Mutating a minibinder against a TNase-like domain-containing protein

The starting design is a 65-residue minibinder that rests its second helix and the following loop against a TNase-like domain-containing protein from the Cyanobacteriota/Melainabacteria group.

Target sequence: MKKFLIIVLTMFLNLSAFASERVQVTLSRIYDGDTIEVINEQNVKENIRLIGIDCFETKEIHRAYTQAYKNKMSIEEVTAKGVQQKKALVKLFETNNKKHLYLLRQGKDAYGRTLGIIYLGRLNINQYMLKSGNAMEYVYIKQ

Starting binder: QEEEEIEQFLASPSSERQRLYFLYLEMLEQQGRPPPPDDPDDPHSFSPADVRDFLRELRELLRQQ

The predicted pose of the binder on its target:
């Protein structure tokens, strides 16, 4: 009986460690369709990578050439598409500028960006960008 | 010479930069090597130092053919 209670309590604590509270943030900058900067609850700038989606790069960087290669596109087509996807995110924030913005943190990348979900009021913008055709699904391959 | 090569690459038309970069990626693929990290979170720019490293590796790959 005590071992069963400890196992259940341990499972409960692990679930609580995953349950992150949504925190109110303020938009500071939009870098592209899947990456933004916010001012967080500690009044510090925090870079947010929108988890679960991927957008084309807006600049001619190493990754843009990789995207061009994989998708059989010109580099100009990649960056133009990235700009279109960014514009869709910009418009979403502009049309909802009276709504509060919330961040749900899901982890960090190796470069210090927060992997997260952003909510405009009740709207999950990660899902909105995907469902509206303004982002591609980012497939995480588990073993 | 290397500095001039970097300047020529950066000043070239985007189609020529893409052609060289695709050649590099194709050669990596032929060797069974992964492309440079395709990490959507990687903030790498295309700096002169990045171009130098890219051109050096491309030249080495071509020599091995």
């Amino acid at each position: 009986m005590k071992k069963f209670l400890i196992i259940v309590l341990t499972m409960f604590l692990n679930l609580s460690a995953f349950a992150s509270e949504r925190v109110q943030v303020t938009l500071s900058r939009i870098y592209d369709g899947d990456t933004i900067e916010v001012i967080n609850e500690q009044n510090v700038k925090e870079n947010i990578r929108l988890i679960g989606i991927d957008c084309f790069e807006t600049k001619e960087i190493h990754r843009a050439y990789t995207q061009a290669y994989k998708n059989k596109m010109s580099i100009e087509e990649v960056t133009a598409k990235g700009v279109q996807q960014k514009k869709a995110l910009v418009k979403l924030f502009e049309t909802n500028n009276k709504k509060h913005l919330y961040l749900l943190r899901q982890g960090k990348d190796a470069y210090g960006r927060t992997l997260g979900i952003i909510y405009l009021g009740r709207l999950n913008i990660n899902q909105y960008m995907l469902k509206s055709g303004n982002a591609m699904e980012y497939v995480y391959i588990k073993q | 010479q290397e500095e001039e090569e970097i300047e020529q690459f950066l000043a070239s038309p985007s189609s020529e930069r893409q052609r060289l970069y695709f050649l590099y990626l194709e050669m990596l693929e032929q060797q069974g090597r992964p492309p440079p990290p395709d990490d959507p979170d990687d903030p790498h720019s295309f700096s002169p130092a990045d171009v130098r490293d890219f051109l050096r590796e491309l030249r080495e790959l071509l020599r091995q053919q």

On that helix, Tyr21, Phe22 and Leu25 cover a patch formed by target His62, Tyr65, Ala68 and Tyr69, while binder Ser14 and Arg17 meet target Glu76 and Glu60. The loop brings acidic side chains up to basic ones on the target. All structures here, and all gains, losses and ties, are computed rather than measured. Each mutant is made from, and compared with, the best binder so far, called the parent sequence.

1. Q: Binder Arg17 forms a salt bridge with target Glu60 and a hydrogen bond with target Tyr65. What is the expected affinity change for Arg17→Asn?

A: A decrease. No reliable binding pose emerges, probably because short, neutral asparagine cannot replace the charge pair.

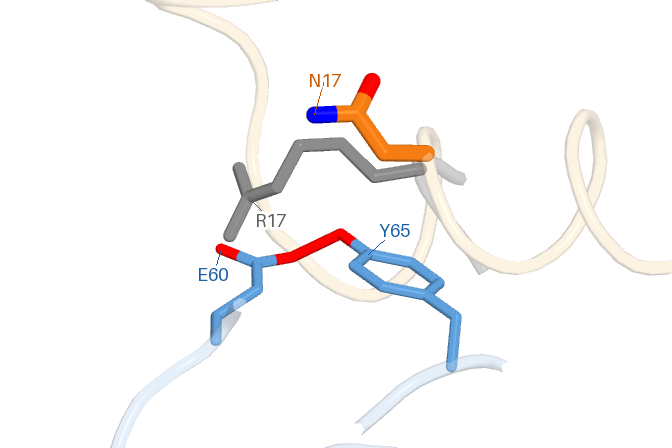
Arg17→Asn beside target Glu60 and Tyr65, with the old side chain gray, the new one orange and target residues blue. Each close-up shows one of several predicted models, with close polar atoms joined by dashes; some don't hold up in repeat predictions, and the text doesn't count them.

2. Q: Asp38, in the binder's loop, pairs with target Arg63 and Lys70 and touches Thr66. Is the binder predicted to attach better after Asp38→Leu?

A: No, less well, and its placement becomes uncertain. Leucine offers neither charge nor side-chain hydrogen bonds, which likely suits this polar spot poorly.

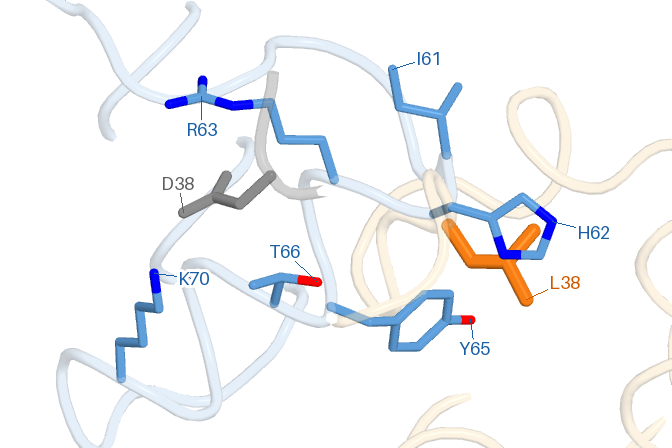
Asp38→Leu overlaid on the parent pose, near target Arg63, Thr66 and Lys70.

3. Q: Binder loop residue His44 only grazes target Ile61 and His62. Is modelled complex formation favoured or disfavoured by His44→Gly?

A: Favoured, and this mutant becomes the parent sequence. Glycine just brushes target Ile61. Binder Asp42 gains a hydrogen bond to target Tyr111, while Arg17 loses its bond to target Tyr65. These contacts hardly explain the gain; glycine may let the loop bend more comfortably.

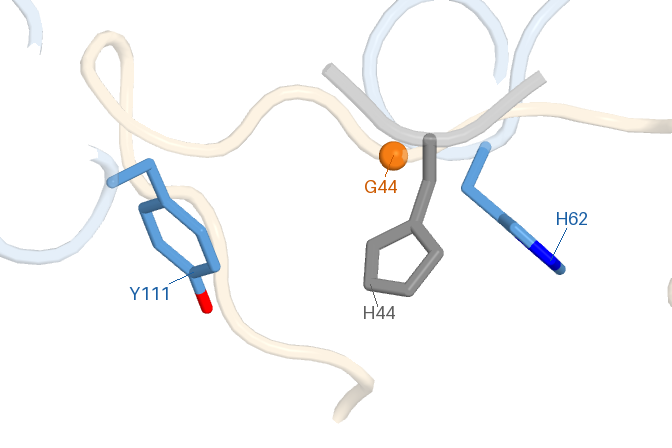
His44→Gly with target His62 and Tyr111.

4. Q: Phe46, in the same loop, lies against target Ile61, His62 and Tyr65. How is affinity expected to change with Phe46→Leu?

A: It increases, and the mutation is kept. Leucine holds those contacts, and its backbone hydrogen-bonds to that of target Glu60. Binder Pro36 now meets target His62, and binder Asp38 trades its salt bridges and its contact with target Thr66 for Ile61 and the His62 backbone. The smaller hydrophobic side chain may let the loop settle closer.

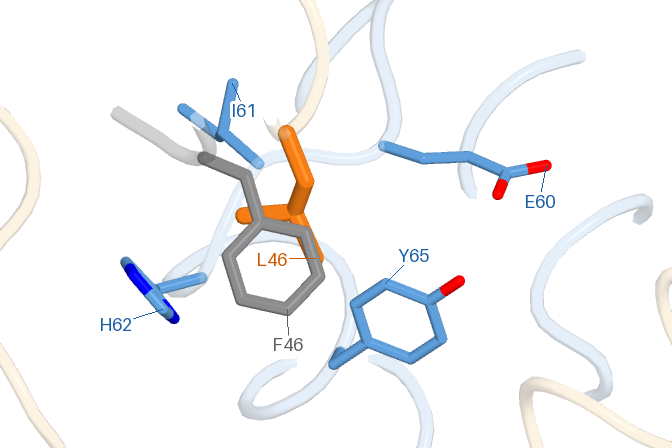
Phe46→Leu with target Glu60, Ile61, His62 and Tyr65.

5. Q: Phe9, on the binder's first helix, has no lasting target contact, and loop residue Ser45 skims target Lys59, Glu60 and Ile61. Does Phe9→Trp/Ser45→His improve predicted attachment?

A: Yes, and both mutations carry forward. Trp9 reaches target Tyr65, while His45 rests on target Lys59 and Glu60 and hydrogen-bonds to the latter's backbone. Binder Gln18 loses its bond to the target's Met73 backbone. Added packing may explain the gain, but neither mutation is tested alone.

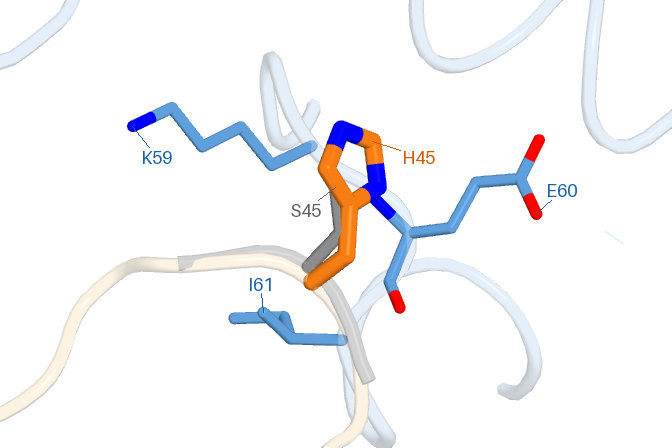
Ser45→His with target Lys59, Glu60 and Ile61.

6. Q: Ser14, on the binder's second helix, sits against target Glu76 and hydrogen-bonds to it. Does Ser14→Arg favour or disfavour the computed complex?

A: It strongly disfavours it, leaving no dependable pose. Despite the acidic neighbour, arginine is probably too large to reproduce serine's close fit.

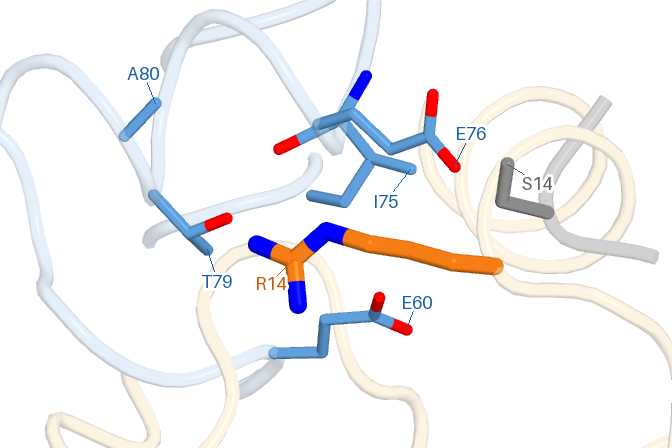
Ser14→Arg overlaid on the parent pose, near target Glu60, Ile75 and Glu76.

7. Q: In the binder's loop, Pro40 leans on target Tyr111, and Pro43 scarcely reaches target Lys59 and Ile61. What affinity change is expected for Pro40→Glu/Pro43→Glu?

A: None to speak of, so the parent sequence stays. Glu40 still meets Tyr111, and Glu43 only brushes Lys59. Binder Gln18 gains packing with target Ile75, while binder His45 loses its Lys59 contact and its hydrogen bond. Neither proline seems essential.

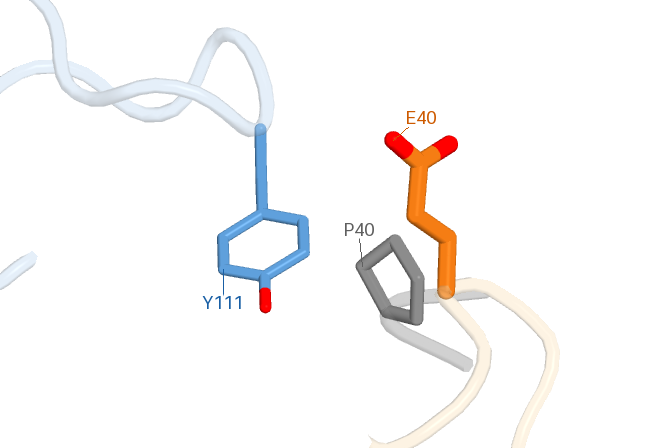
Pro40→Glu beside target Tyr111.

8. Q: Leu25, on the binder's second helix, nestles against target Tyr65 and Tyr69. Is the binder predicted to hold on better after Leu25→Arg?

A: No, far less well, with no trustworthy placement. A long, charged side chain probably disrupts the hydrophobic fit against the two rings.

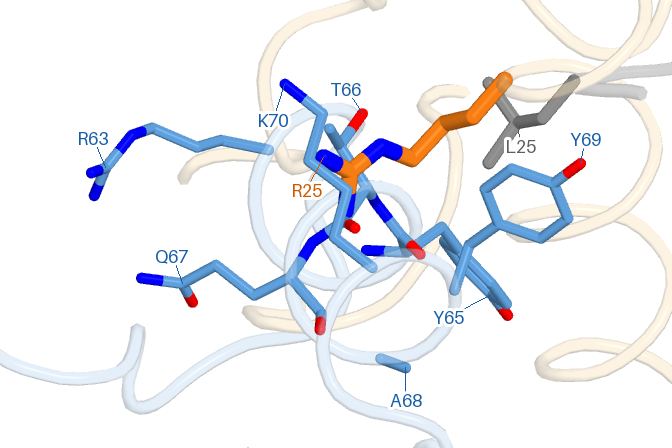
Leu25→Arg overlaid on the parent pose, near target Tyr65, Thr66 and Tyr69.

9. Q: Binder His45 contacts target Lys59 and Glu60, bonding to the Glu60 backbone. Is predicted complex formation favoured or disfavoured by His45→Arg?

A: Neither, and histidine stays. Arginine makes only glancing contact with target Glu60 and Ile61, which suggests that the histidine's contacts are dispensable.

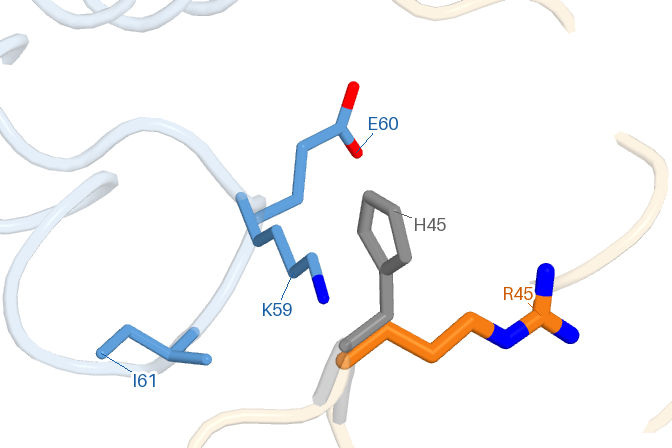
His45→Arg with target Lys59, Glu60 and Ile61.

10. Q: Glu26, on the binder's second helix, touches target Tyr69. What is the expected affinity change for Glu26→Phe?

A: Essentially none, and the mutation is dropped. Phenylalanine also touches Tyr69, while binder His45 loses its hold on target Lys59 and the Glu60 backbone. An extra ring here appears to bring no net benefit.

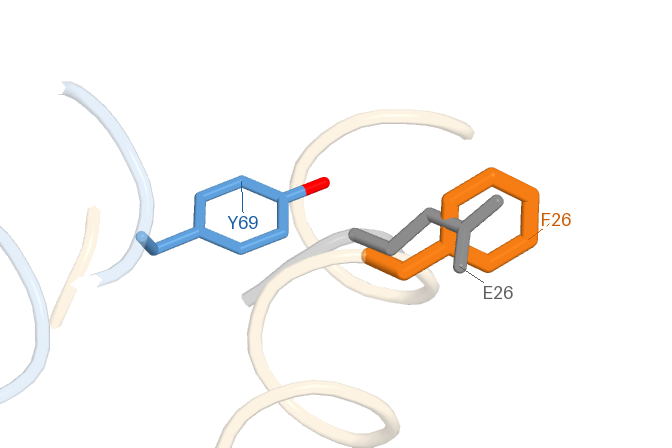
Glu26→Phe beside target Tyr69.

11. Q: Binder Leu25 lies against the rings of target Tyr65 and Tyr69. Does the modelled binder attach better after Leu25→Lys?

A: No, much less well, and no clear pose is found. As with arginine, the likely cause is a long, charged chain replacing a compact hydrophobic one.

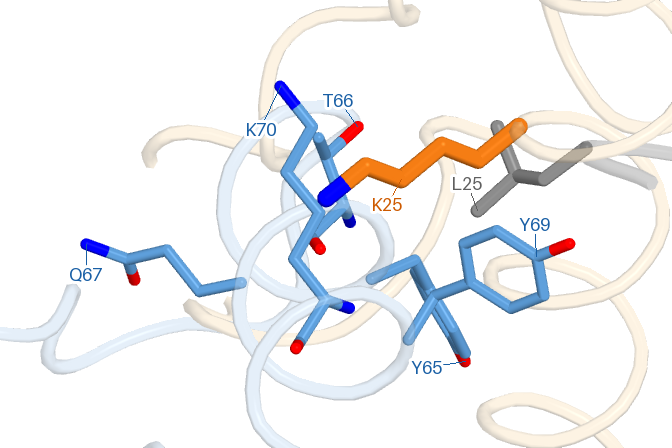
Leu25→Lys overlaid on the parent pose, near target Tyr65, Tyr69 and Lys70.

12. Q: Tyr21, on the binder's second helix, presses on target His62 and Tyr65 and hydrogen-bonds to His62. Is complex formation predicted to be favoured or disfavoured by Tyr21→Trp?

A: Strongly disfavoured. Tryptophan touches both residues but loses the hydrogen bond. Binder Asp38 also lets go of target Ile61 and His62, although binder Gln18 and Glu29 gain contacts with target Met73 and Tyr69. The missing hydroxyl and a bulkier ring disturbing the loop may both contribute.

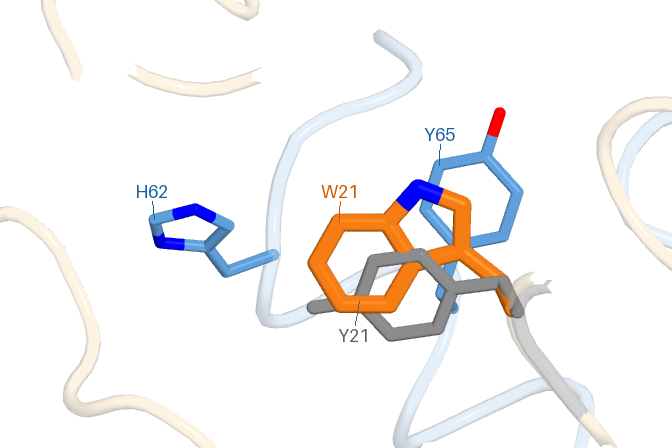
Tyr21→Trp with target His62 and Tyr65.

13. Q: Binder Ser14 hydrogen-bonds to target Glu76, and binder His45 rests on target Lys59 and Glu60. What should happen to computed affinity with Ser14→Arg/His45→Arg?

A: A large decrease. Arg14 forms salt bridges with target Glu60 and Glu76 and touches Ile75, while Arg45 hardly meets the target. The single mutants point to Arg14 as the cause, so new salt bridges need not mean a better design.

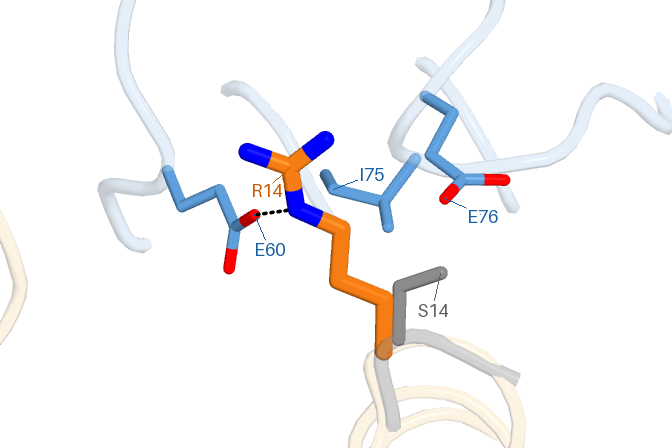
Ser14→Arg with target Glu60, Ile75 and Glu76.

14. Q: In the current parent sequence, Arg17 retains its salt bridge with target Glu60. Is attachment predicted to improve after Arg17→Met?

A: No, it is far weaker, with no convincing pose. Methionine is long but, like asparagine, uncharged, so the positive charge is probably what matters.

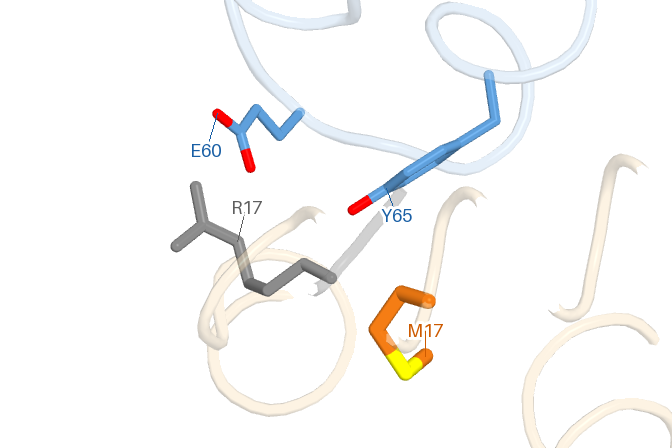
Arg17→Met with target Glu60 and Tyr65.

15. Q: Binder Leu25 touches target Tyr65 and Tyr69, and Glu29, a helical turn along, hydrogen-bonds to that Tyr69. Does Leu25→Phe/Glu29→Met favour or disfavour the modelled complex?

A: It strongly disfavours it. Phe25 adds contact with target Thr66, Met29 touches Tyr69 without the hydrogen bond, and the binder shifts. Its Gln18 and Asp38 gain contacts, but Trp9, Ser14 and Pro36 lose packing with target Tyr65, Glu76 and His62 respectively. Added bulk, the lost bond or both could be responsible.

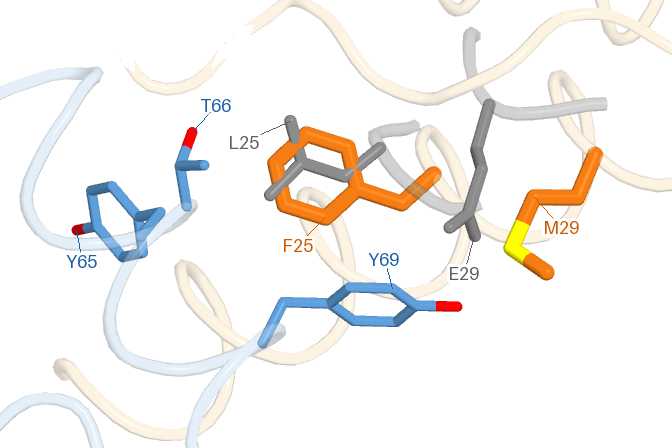
Leu25→Phe/Glu29→Met with target Tyr65, Thr66 and Tyr69.

16. Q: Binder Ser14 fits against target Glu76 and shares a hydrogen bond with it. Is the binder expected to attach better after Ser14→Met?

A: No, less well. Methionine lies against target Ile75 and Glu76 without that bond, and binder His45 loses its bond to the target's Glu60 backbone. Taken with the arginine mutants, this suggests that position 14 suits a small polar residue.

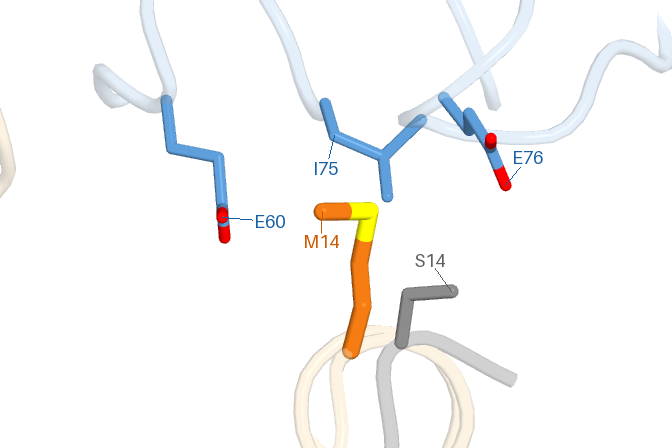
Ser14→Met with target Glu60, Ile75 and Glu76.

The best design overall is mutant 5, carrying Phe9→Trp/His44→Gly/Ser45→His/Phe46→Leu. It is predicted to bind far better than the start, with moderate confidence in the modelled interface.

Final binder: QEEEEIEQWLASPSSERQRLYFLYLEMLEQQGRPPPPDDPDDPGHLSPADVRDFLRELRELLRQQ

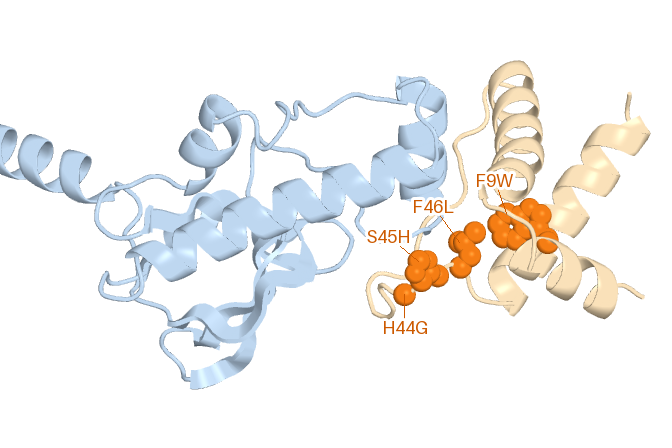
The final complex, with the target pale blue, the binder pale orange and side chains that differ from the start as orange spheres.

The predictions favour a binder whose second helix carries the interface: small, hydrogen-bonding Ser14 at target Glu76, positive Arg17 at target Glu60, Tyr21 with its hydroxyl at target His62, and compact, hydrophobic Leu25 against target Tyr65 and Tyr69. In the binder's loop they favour polar Asp38, glycine at 44 and leucine at 46, close to target residues 60 to 63. Trp9 and His45 help when introduced together, though 45 also accepts arginine, and binder positions 26, 40 and 43 tolerate the changes tried. The predictions argue against long side chains at 14, neutral ones at 17, tryptophan at 21, positive charge at 25, leucine at 38, and Phe25 combined with Met29.